Scientist: The target is an SCP domain-containing protein from Pseudomonadaceae: MRGDTCGKARRPDNGKIATRQSGTILQHETAPMPTRYLPHCLAVLLLSACASASAQQTPHAKAPGSRLATAEVQTLLHEHNRARAAVGVAPLQWSAPVAKTAQRWADHLATSSCRMQHSRGSGYGENLFIGTAGHYGVKDAALAWEQEKRLYRGGVLKVGKTQGIGHYTQMVWRDTRRLGCARSQCSNRVIVVCNYEPAGNYLGKAPY

The starting minibinder is: MRRRFDGRITKEEALEIAKEHEDFRKDVEEILREIEDLDDEERRRRFREFIRGIRYERDEDGKIHVSLTAVN

This is the structural model for those sequences.
Amino acid sequence: MRGDTCGKARRPDNGKIATRQSGTILQHETAPMPTRYLPHCLAVLLLSACASASAQQTPHAKAPGSRLATAEVQTLLHEHNRARAAVGVAPLQWSAPVAKTAQRWADHLATSSCRMQHSRGSGYGENLFIGTAGHYGVKDAALAWEQEKRLYRGGVLKVGKTQGIGHYTQMVWRDTRRLGCARSQCSNRVIVVCNYEPAGNYLGKAPY
Amino acid sequence: MRRRFDGRITKEEALEIAKEHEDFRKDVEEILREIEDLDDEERRRRFREFIRGIRYERDEDGKIHVSLTAVN
């Protein structure tokens, strides 16, 4: 904790650290949309255009830090950053060091319990997914975490009110800057671990 | 449990899947062990969180695939 001594919420103490176009919305000659709502749409479009221009075109992952294939890294970034764009939050950047930590944990689980268990001590946020091997992959993990958006009603995170939303709120946590993920397999299951730096999900703060 | 529809697994569905799905059954046994010393309200809360993180699909061959997300 960081870092906040003035009025900031403390870290979530429930152990979950764990686990959003725009882009090119064009104004057209004849919009299928009824009106062009001019005012606030223009401001949003400008911000969206800037965000879209920077995000996905640059091949920048030199080494992923984990054993994910490049396509898997891109999928995880895409799903996270689509969810973040949907709520006006800046995109995450991939971090090989963060991914290396995620890989170490994924491998630990795969060679020990093969079950859901959060890591400890890294200081990162963490989302975990386990699913039937050969059927689920990293996209499924990101989509499952993001689906918790349906249960998030806005506002700050409160004690006893984070159930079922913490994976989503971490994905879209404004102050989180870096993502690093890994995959392992054990038994008939795939394990996906994503770590987030700085960690999100502080009680008393809203994700966006 | 209430009126909120989210497509998540029910307790009855979890028990049926656990009969056939050894890895999932072990997950259920582990959560039950982890919460056994908690008071009743906290046990129910933790188990509900576990169930909320589970989804399943049945493919065209009738095989069940289970996925879990970790609770906070």

Every structure and every effect on binding here comes from computation, with nothing measured experimentally. The first candidate makes the binder edits H21N and S67A. How does it fare?

Colleague: Predicted binding is improved, so it becomes the parent for further edits. On the binder's second strand, Ala67 rests against target Phe129 and Tyr136, as serine did, and a methyl group may suit those rings better than a hydroxyl. Binder loop position 21 only grazes target Thr132 either way. The pose also shifts, and neither edit can be credited alone.

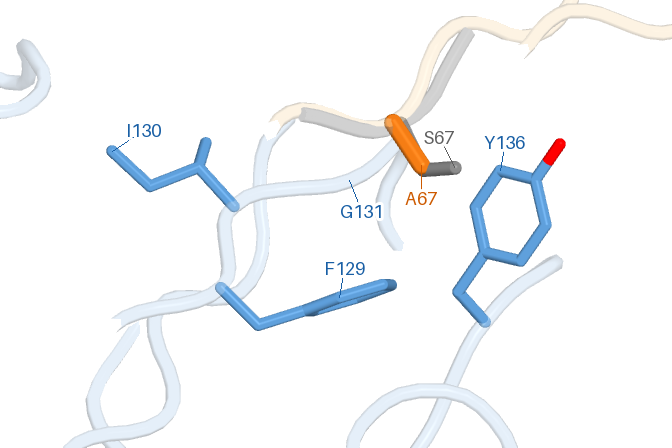
S67A, with the old side chain gray, the new one orange, and target Phe129, Ile130, Gly131 and Tyr136 blue. The close-ups each come from a single predicted structure, whose polar contacts are dashed; some don't hold up in repeat predictions, and the text doesn't count them.

Scientist: What about D27A, T69F and A70R?

Colleague: That candidate scores far below the parent, which stays. In the parent, Asp27 on the second helix forms a salt bridge with target Arg189, Thr69 meets target Trp145, and Ala70 lies against target Met116 and Leu128. Removing the charge pair and adding two bulky groups could spoil the fit, but the candidate cannot be placed reliably, so its contacts are unknown.

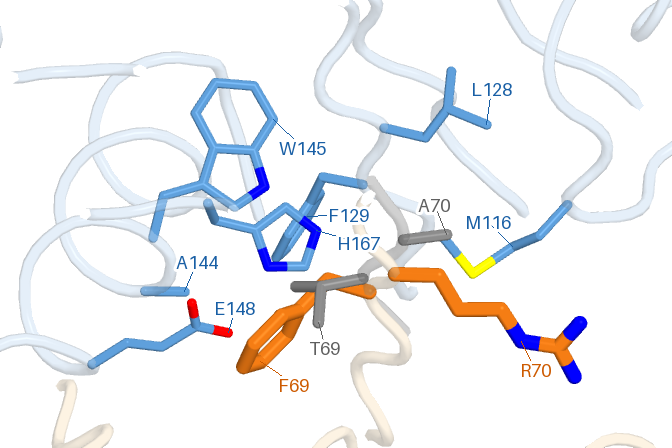
T69F and A70R with target Met116, Leu128, Trp145 and His167.

Scientist: And L15F, K26R and V71R?

Colleague: This outperforms the parent in silico and replaces it. In the binder's tail, Val71 made backbone hydrogen bonds to target His118 and His167, whereas Arg71 only brushes His118. Binder Asn72 gains contact with target Gly166, while the new helix residues, Phe15 and Arg26, have no lasting target contact. These contacts do not readily explain the gain.

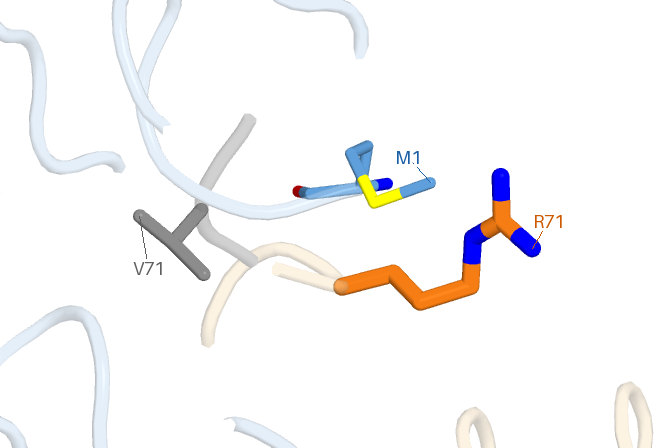
V71R near target Met1, with the old binder laid onto the new pose.

Scientist: What do D23E and L68Y do?

Colleague: They are predicted to weaken binding and are dropped. On the binder's second helix, Glu23 trades aspartate's hydrogen bond to target Ser187 for one to the backbone of target Asn188. Binder Tyr68 keeps the backbone pairing with target Ile130, while its side chain reaches target Met116, Ile130 and Arg189. The added contacts may not repay the cost of accommodating larger residues.

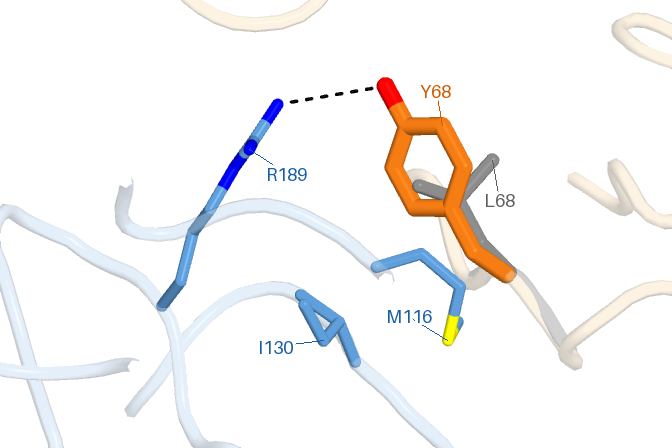
L68Y beside target Met116, Ile130 and Arg189.

Scientist: How does F5N with A67V compare?

Colleague: It is far inferior by the score. Binder Val67 still meets target Phe129 and Tyr136, while loop position 5 loses a faint contact with target Gln147. The pose shifts, costing binder His65 its backbone hydrogen bond to target Tyr136 and binder Thr69 its contact with target Trp145. Branched valine may displace the strand, though F5N could contribute.

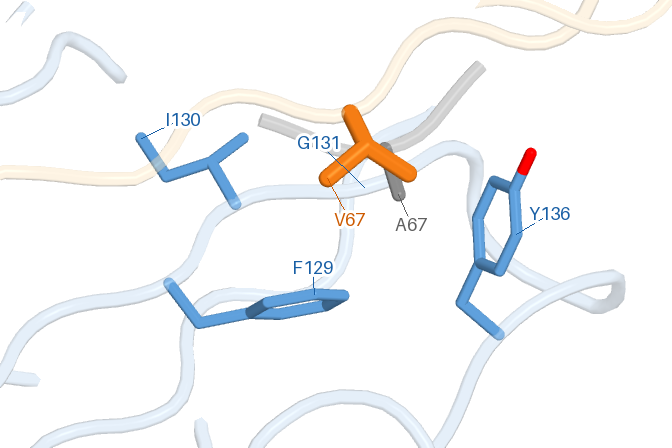
A67V beside target Phe129 and Tyr136.

Scientist: Suppose the parent takes H65P and R71V?

Colleague: Predicted binding is reduced, so neither is kept. Binder Pro65 still lies against target Thr132, His135 and Tyr136, but the backbone hydrogen bond to Tyr136 disappears, consistent with proline having no amide hydrogen. In the shifted pose, binder Val71 meets target Gln21 and Ser22, whereas arginine lay near target His118.

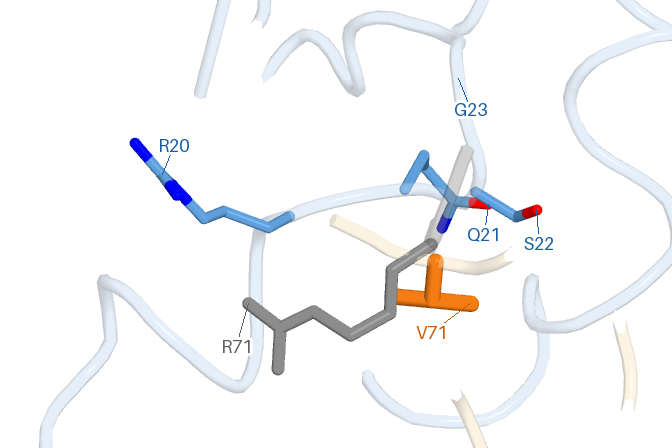
R71V near target Gln21 and Ser22, with the old binder laid onto the new pose.

Scientist: What happens with D23M, E49Q and V66L?

Colleague: The candidate underperforms in silico by a wide margin. Binder Met23 loses the hydrogen bond to target Ser187, and Gln49, on the binder's third helix, loses the one to target Gln163. Binder Leu66 preserves the backbone bonds to target Thr132. The pose moves and new contacts form elsewhere, but they apparently cannot make up for the lost polar links.

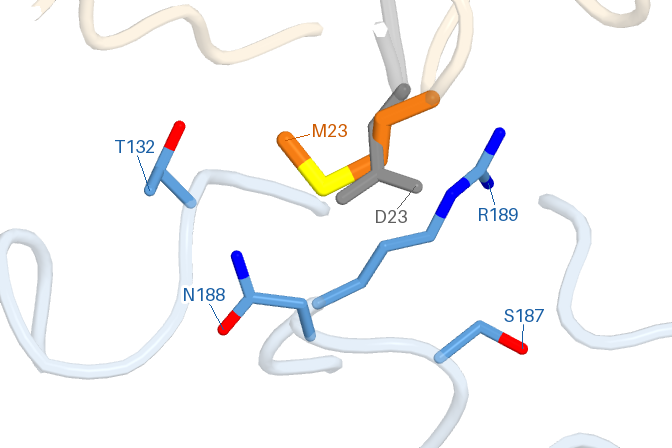
D23M beside target Ser187, Asn188 and Arg189.

Scientist: And F5I, E57T and A67F?

Colleague: Predicted binding is greatly reduced. On the binder's first strand, Thr57 keeps glutamate's hydrogen bonds to target His135 and Tyr136, while binder Ile5 has no persistent target contact. Binder Phe67 meets target Phe129 and Tyr136 and now also Ala144, and the pose shifts. As with valine, the space at 67 may be too tight, even for a hydrophobic group.

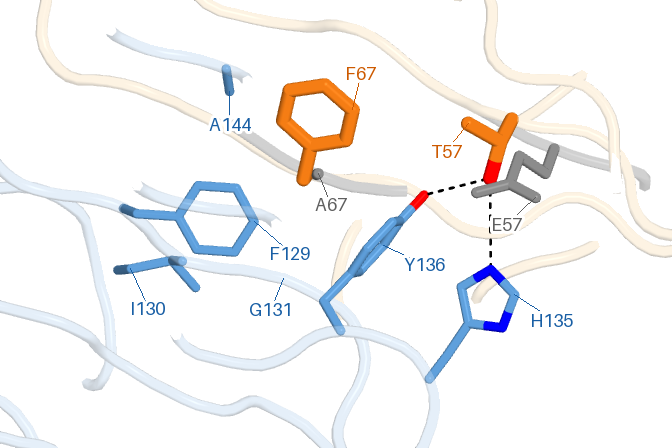
A67F and E57T with target Phe129, His135, Tyr136 and Ala144.

Scientist: H65D, V66Y and L68D all sit on the second strand. What is the result?

Colleague: They score far below the parent, and no dependable binding arrangement emerges. In the parent, His65 nestles against target His135 and Tyr136, while Val66 and Leu68 pair their backbones with target Thr132 and Ile130. Aspartate is a poor strand former and costly to bury, so two of them might undo that pairing. The tyrosine's part is unknown.

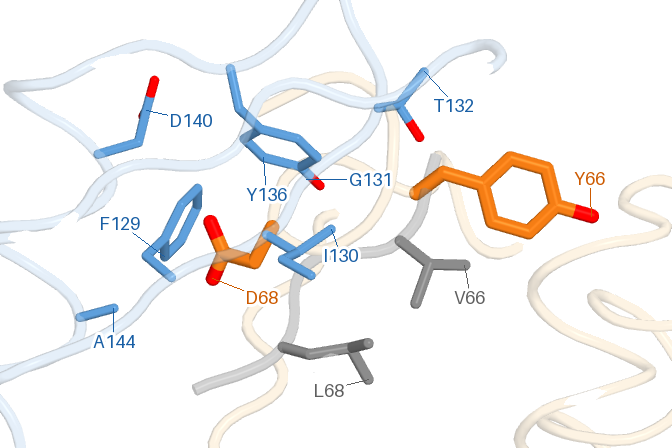
L68D and V66Y laid onto the earlier design's pose, near target Ile130, Thr132 and Tyr136.

Scientist: How about D27E, R45K and A67Q?

Colleague: That combination is inferior by the score. Binder Glu27 retains the salt bridge to target Arg189 and also reaches target Arg115. Position 45, on the binder's third helix, makes no stable target contact either way. Binder Gln67 still meets target Phe129 and Tyr136, where a longer, polar group may fit less well, though no lost contact accounts for the drop.

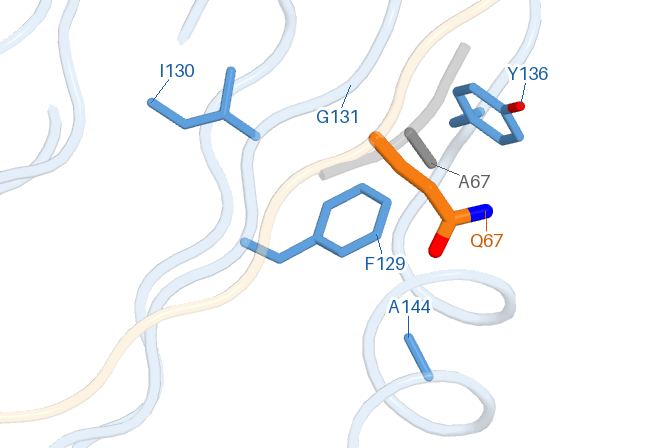
A67Q beside target Phe129, Tyr136 and Ala144.

Scientist: What comes of the loop edits F5S, R8N and T10S?

Colleague: They are predicted to strengthen binding, and this becomes the parent. Binder Phe5 only skimmed target Gln147, and none of the new residues engages the target consistently. Binder Glu57 even loses its hydrogen bond to target Tyr136, and binder Asn72 leaves target Gly166. The contacts do not explain the gain, although an effect on the binder's own loop is possible.

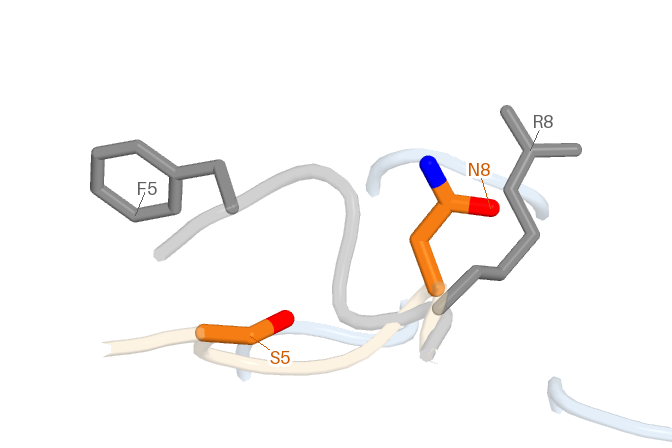
F5S and R8N, with the old binder laid onto the new pose and no target residue close enough to draw.

Scientist: From that parent, what do D6F, A67G and L68I give?

Colleague: Reduced predicted binding, so they are set aside. Binder Phe6 gains contact with target Ala144, and binder Ile68 adds target Met116 while keeping its backbone pairing. Binder Gly67, however, hardly reaches target Phe129 and Tyr136. Alanine's methyl may be needed to fill that space, and glycine may also loosen the strand.

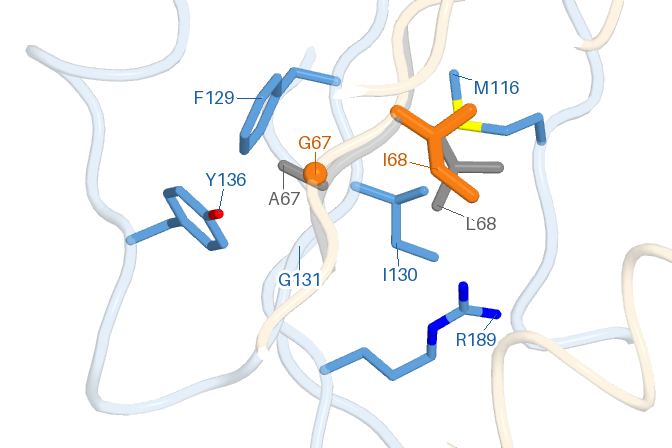
L68I and A67G with target Met116, Phe129, Ile130 and Tyr136.

Scientist: And N8F with A67S?

Colleague: It scores below the parent. Binder Phe8 makes only glancing contact with target Leu151, and binder Ser67 keeps alanine's aromatic neighbours. The pose shifts, and binder Arg55 loses its hold on target Ala144 and Gln147. This agrees with the first candidate in favoring alanine over serine, though both comparisons include another edit.

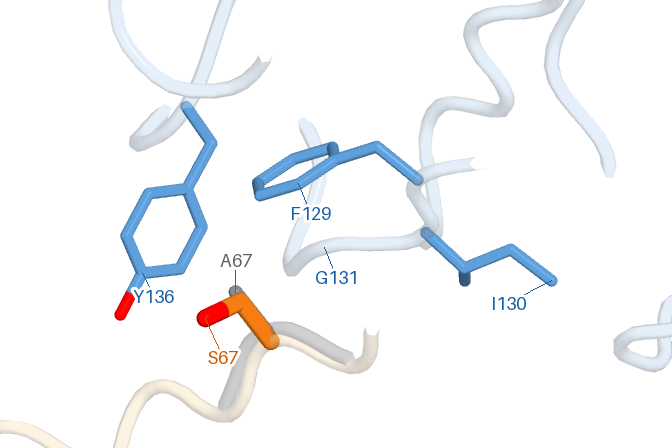
A67S beside target Phe129 and Tyr136.

Scientist: What about H65Y, T69M and A70Q?

Colleague: The candidate underperforms in silico. Binder Tyr65 keeps histidine's contacts, and binder Met69 extends from target Trp145 to Ala144 and His167. Where binder Ala70 made only light contact, Gln70 hydrogen-bonds to target His118, Asn127, His167 and the Glu126 backbone. Burying polar groups has a cost, however, and the shifted pose brings binder Arg55 near target Arg150. Either might offset the new bonds.

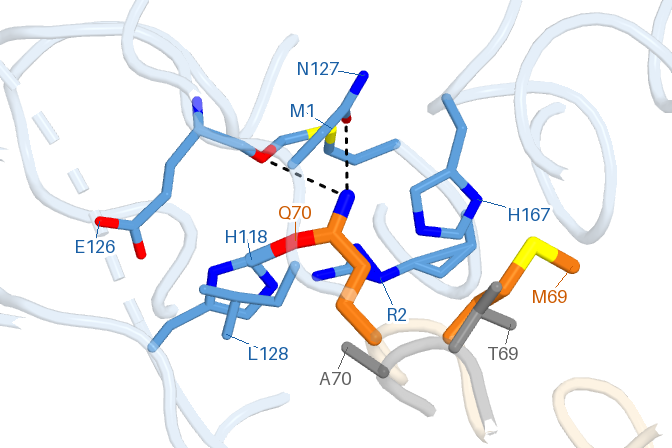
A70Q and T69M with target His118, Glu126, Asn127, Leu128 and His167.

Scientist: How do E30K, R55E and E57D fare?

Colleague: They are predicted to weaken binding sharply. On the binder's second helix, Glu30 formed a salt bridge with target Arg115, and lysine puts a like charge there. On the first strand, Glu55 loses arginine's hydrogen bond to target Gln147 and most of its contact with target Ala144. Binder Asp57 still bonds to target His135, so the charge reversals are the likelier causes.

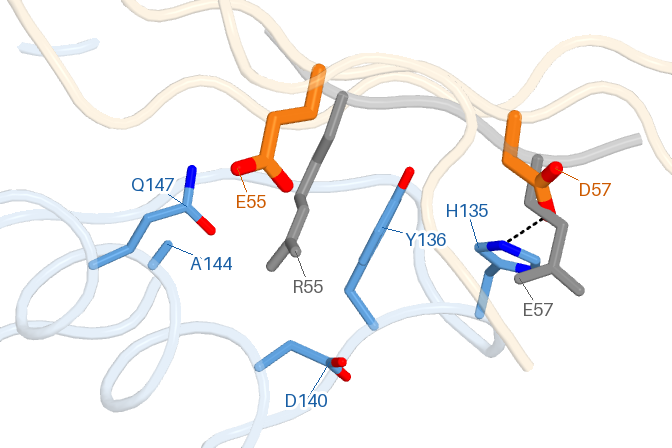
R55E and E57D with target His135, Tyr136, Ala144 and Gln147.

Scientist: And R55I, T69L and N72S?

Colleague: Predicted binding is reduced. Binder Ile55 cannot make arginine's hydrogen bond to target Gln147, and binder Leu69 leaves target Trp145 for Phe129 and His167. Ser72, at the binder's end, gains a bond to the backbone of target Gly166, but the pose shifts and binder Glu49 loses its bond to target Gln163. The losses seem to outweigh the gains.

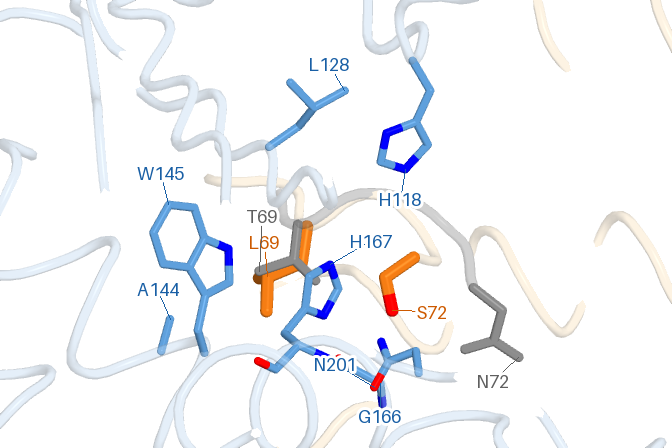
T69L and N72S with target Trp145, Gly166 and His167.

Scientist: What follows from F24R, K63E and V66A?

Colleague: The candidate is far inferior by the score, and its placement is uncertain. In the parent, Phe24 on the second helix lies just within reach of target Arg189, Val66 pairs with target Thr132, and Lys63 has no regular target partner. Arginine at 24 could repel that target arginine or disturb the binder's fold, and alanine could destabilize the strand.

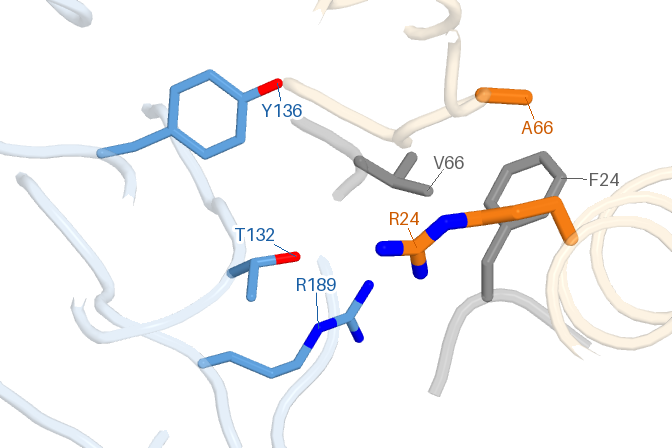
V66A and F24R laid onto the earlier design's pose, near target Thr132, Tyr136 and Arg189.

Scientist: How about N21A, L68K and A70V?

Colleague: That scores far below the parent. Binder Ala21 loses a faint contact with target Thr132, while binder Val70 settles against target Met116 and Leu128. Binder Lys68 keeps the backbone pairing with target Ile130, but its charge may be unwelcome near that residue and target Arg189. Binder Glu49 also loses target Gln163, so the cause is not isolated.

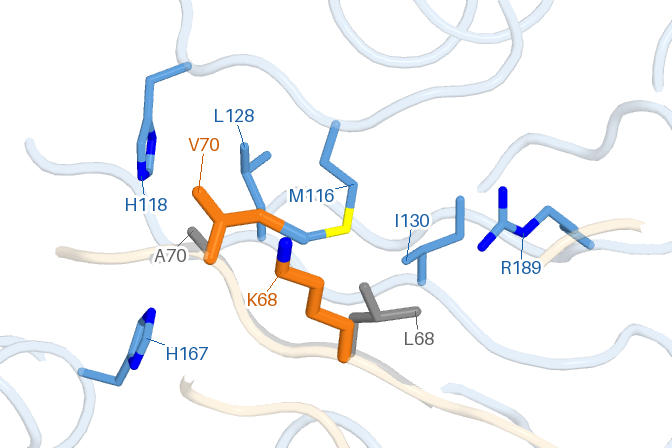
A70V and L68K with target Met116, Leu128, Ile130 and Arg189.

Scientist: Which design is best overall?

Colleague: The current parent, which scores far above the start. It carries F5S, R8N, T10S, L15F, H21N, K26R, S67A and V71R, giving: MRRRSDGNISKEEAFEIAKENEDFRRDVEEILREIEDLDDEERRRRFREFIRGIRYERDEDGKIHVALTARN

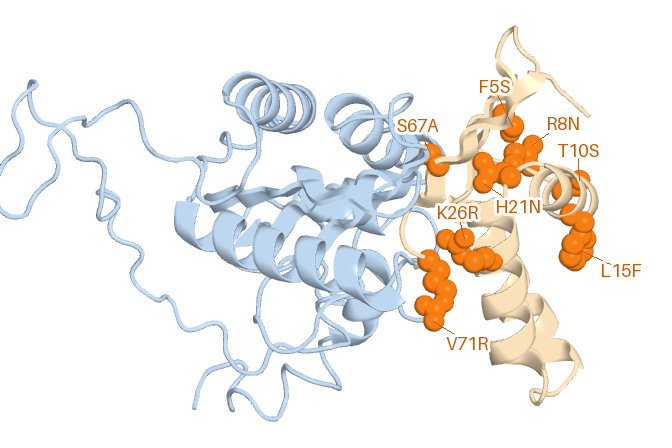
The final complex, with the target pale blue, the binder pale orange and side chains that differ from the start as orange spheres.

Scientist: So what does this target want from a binder?

Colleague: The predictions favor a binder strand paired with the target's own, through backbone bonds from binder Val66 and Leu68 to target Thr132 and Ile130. Along it, they favor His65 against target His135 and Tyr136, a small nonpolar Ala67 against target Phe129 and Tyr136, and Thr69 against target Trp145, followed by a compact Ala70.

Around that strand, they favor acidic binder residues facing the target's arginines: Asp23 by target Ser187 and Arg189, Asp27 by target Arg189, and Glu30 by target Arg115. Binder Glu49, Arg55 and Glu57 add hydrogen bonds to target Gln163, Gln147 and His135, respectively.

Candidates score lower when they reverse the charges at 30 and 55, put proline at 65 or a charge at 68, replace Ala67, or enlarge positions 68 to 70, even when contacts are gained. Because the edits always come in groups, each preference for a single position remains an inference.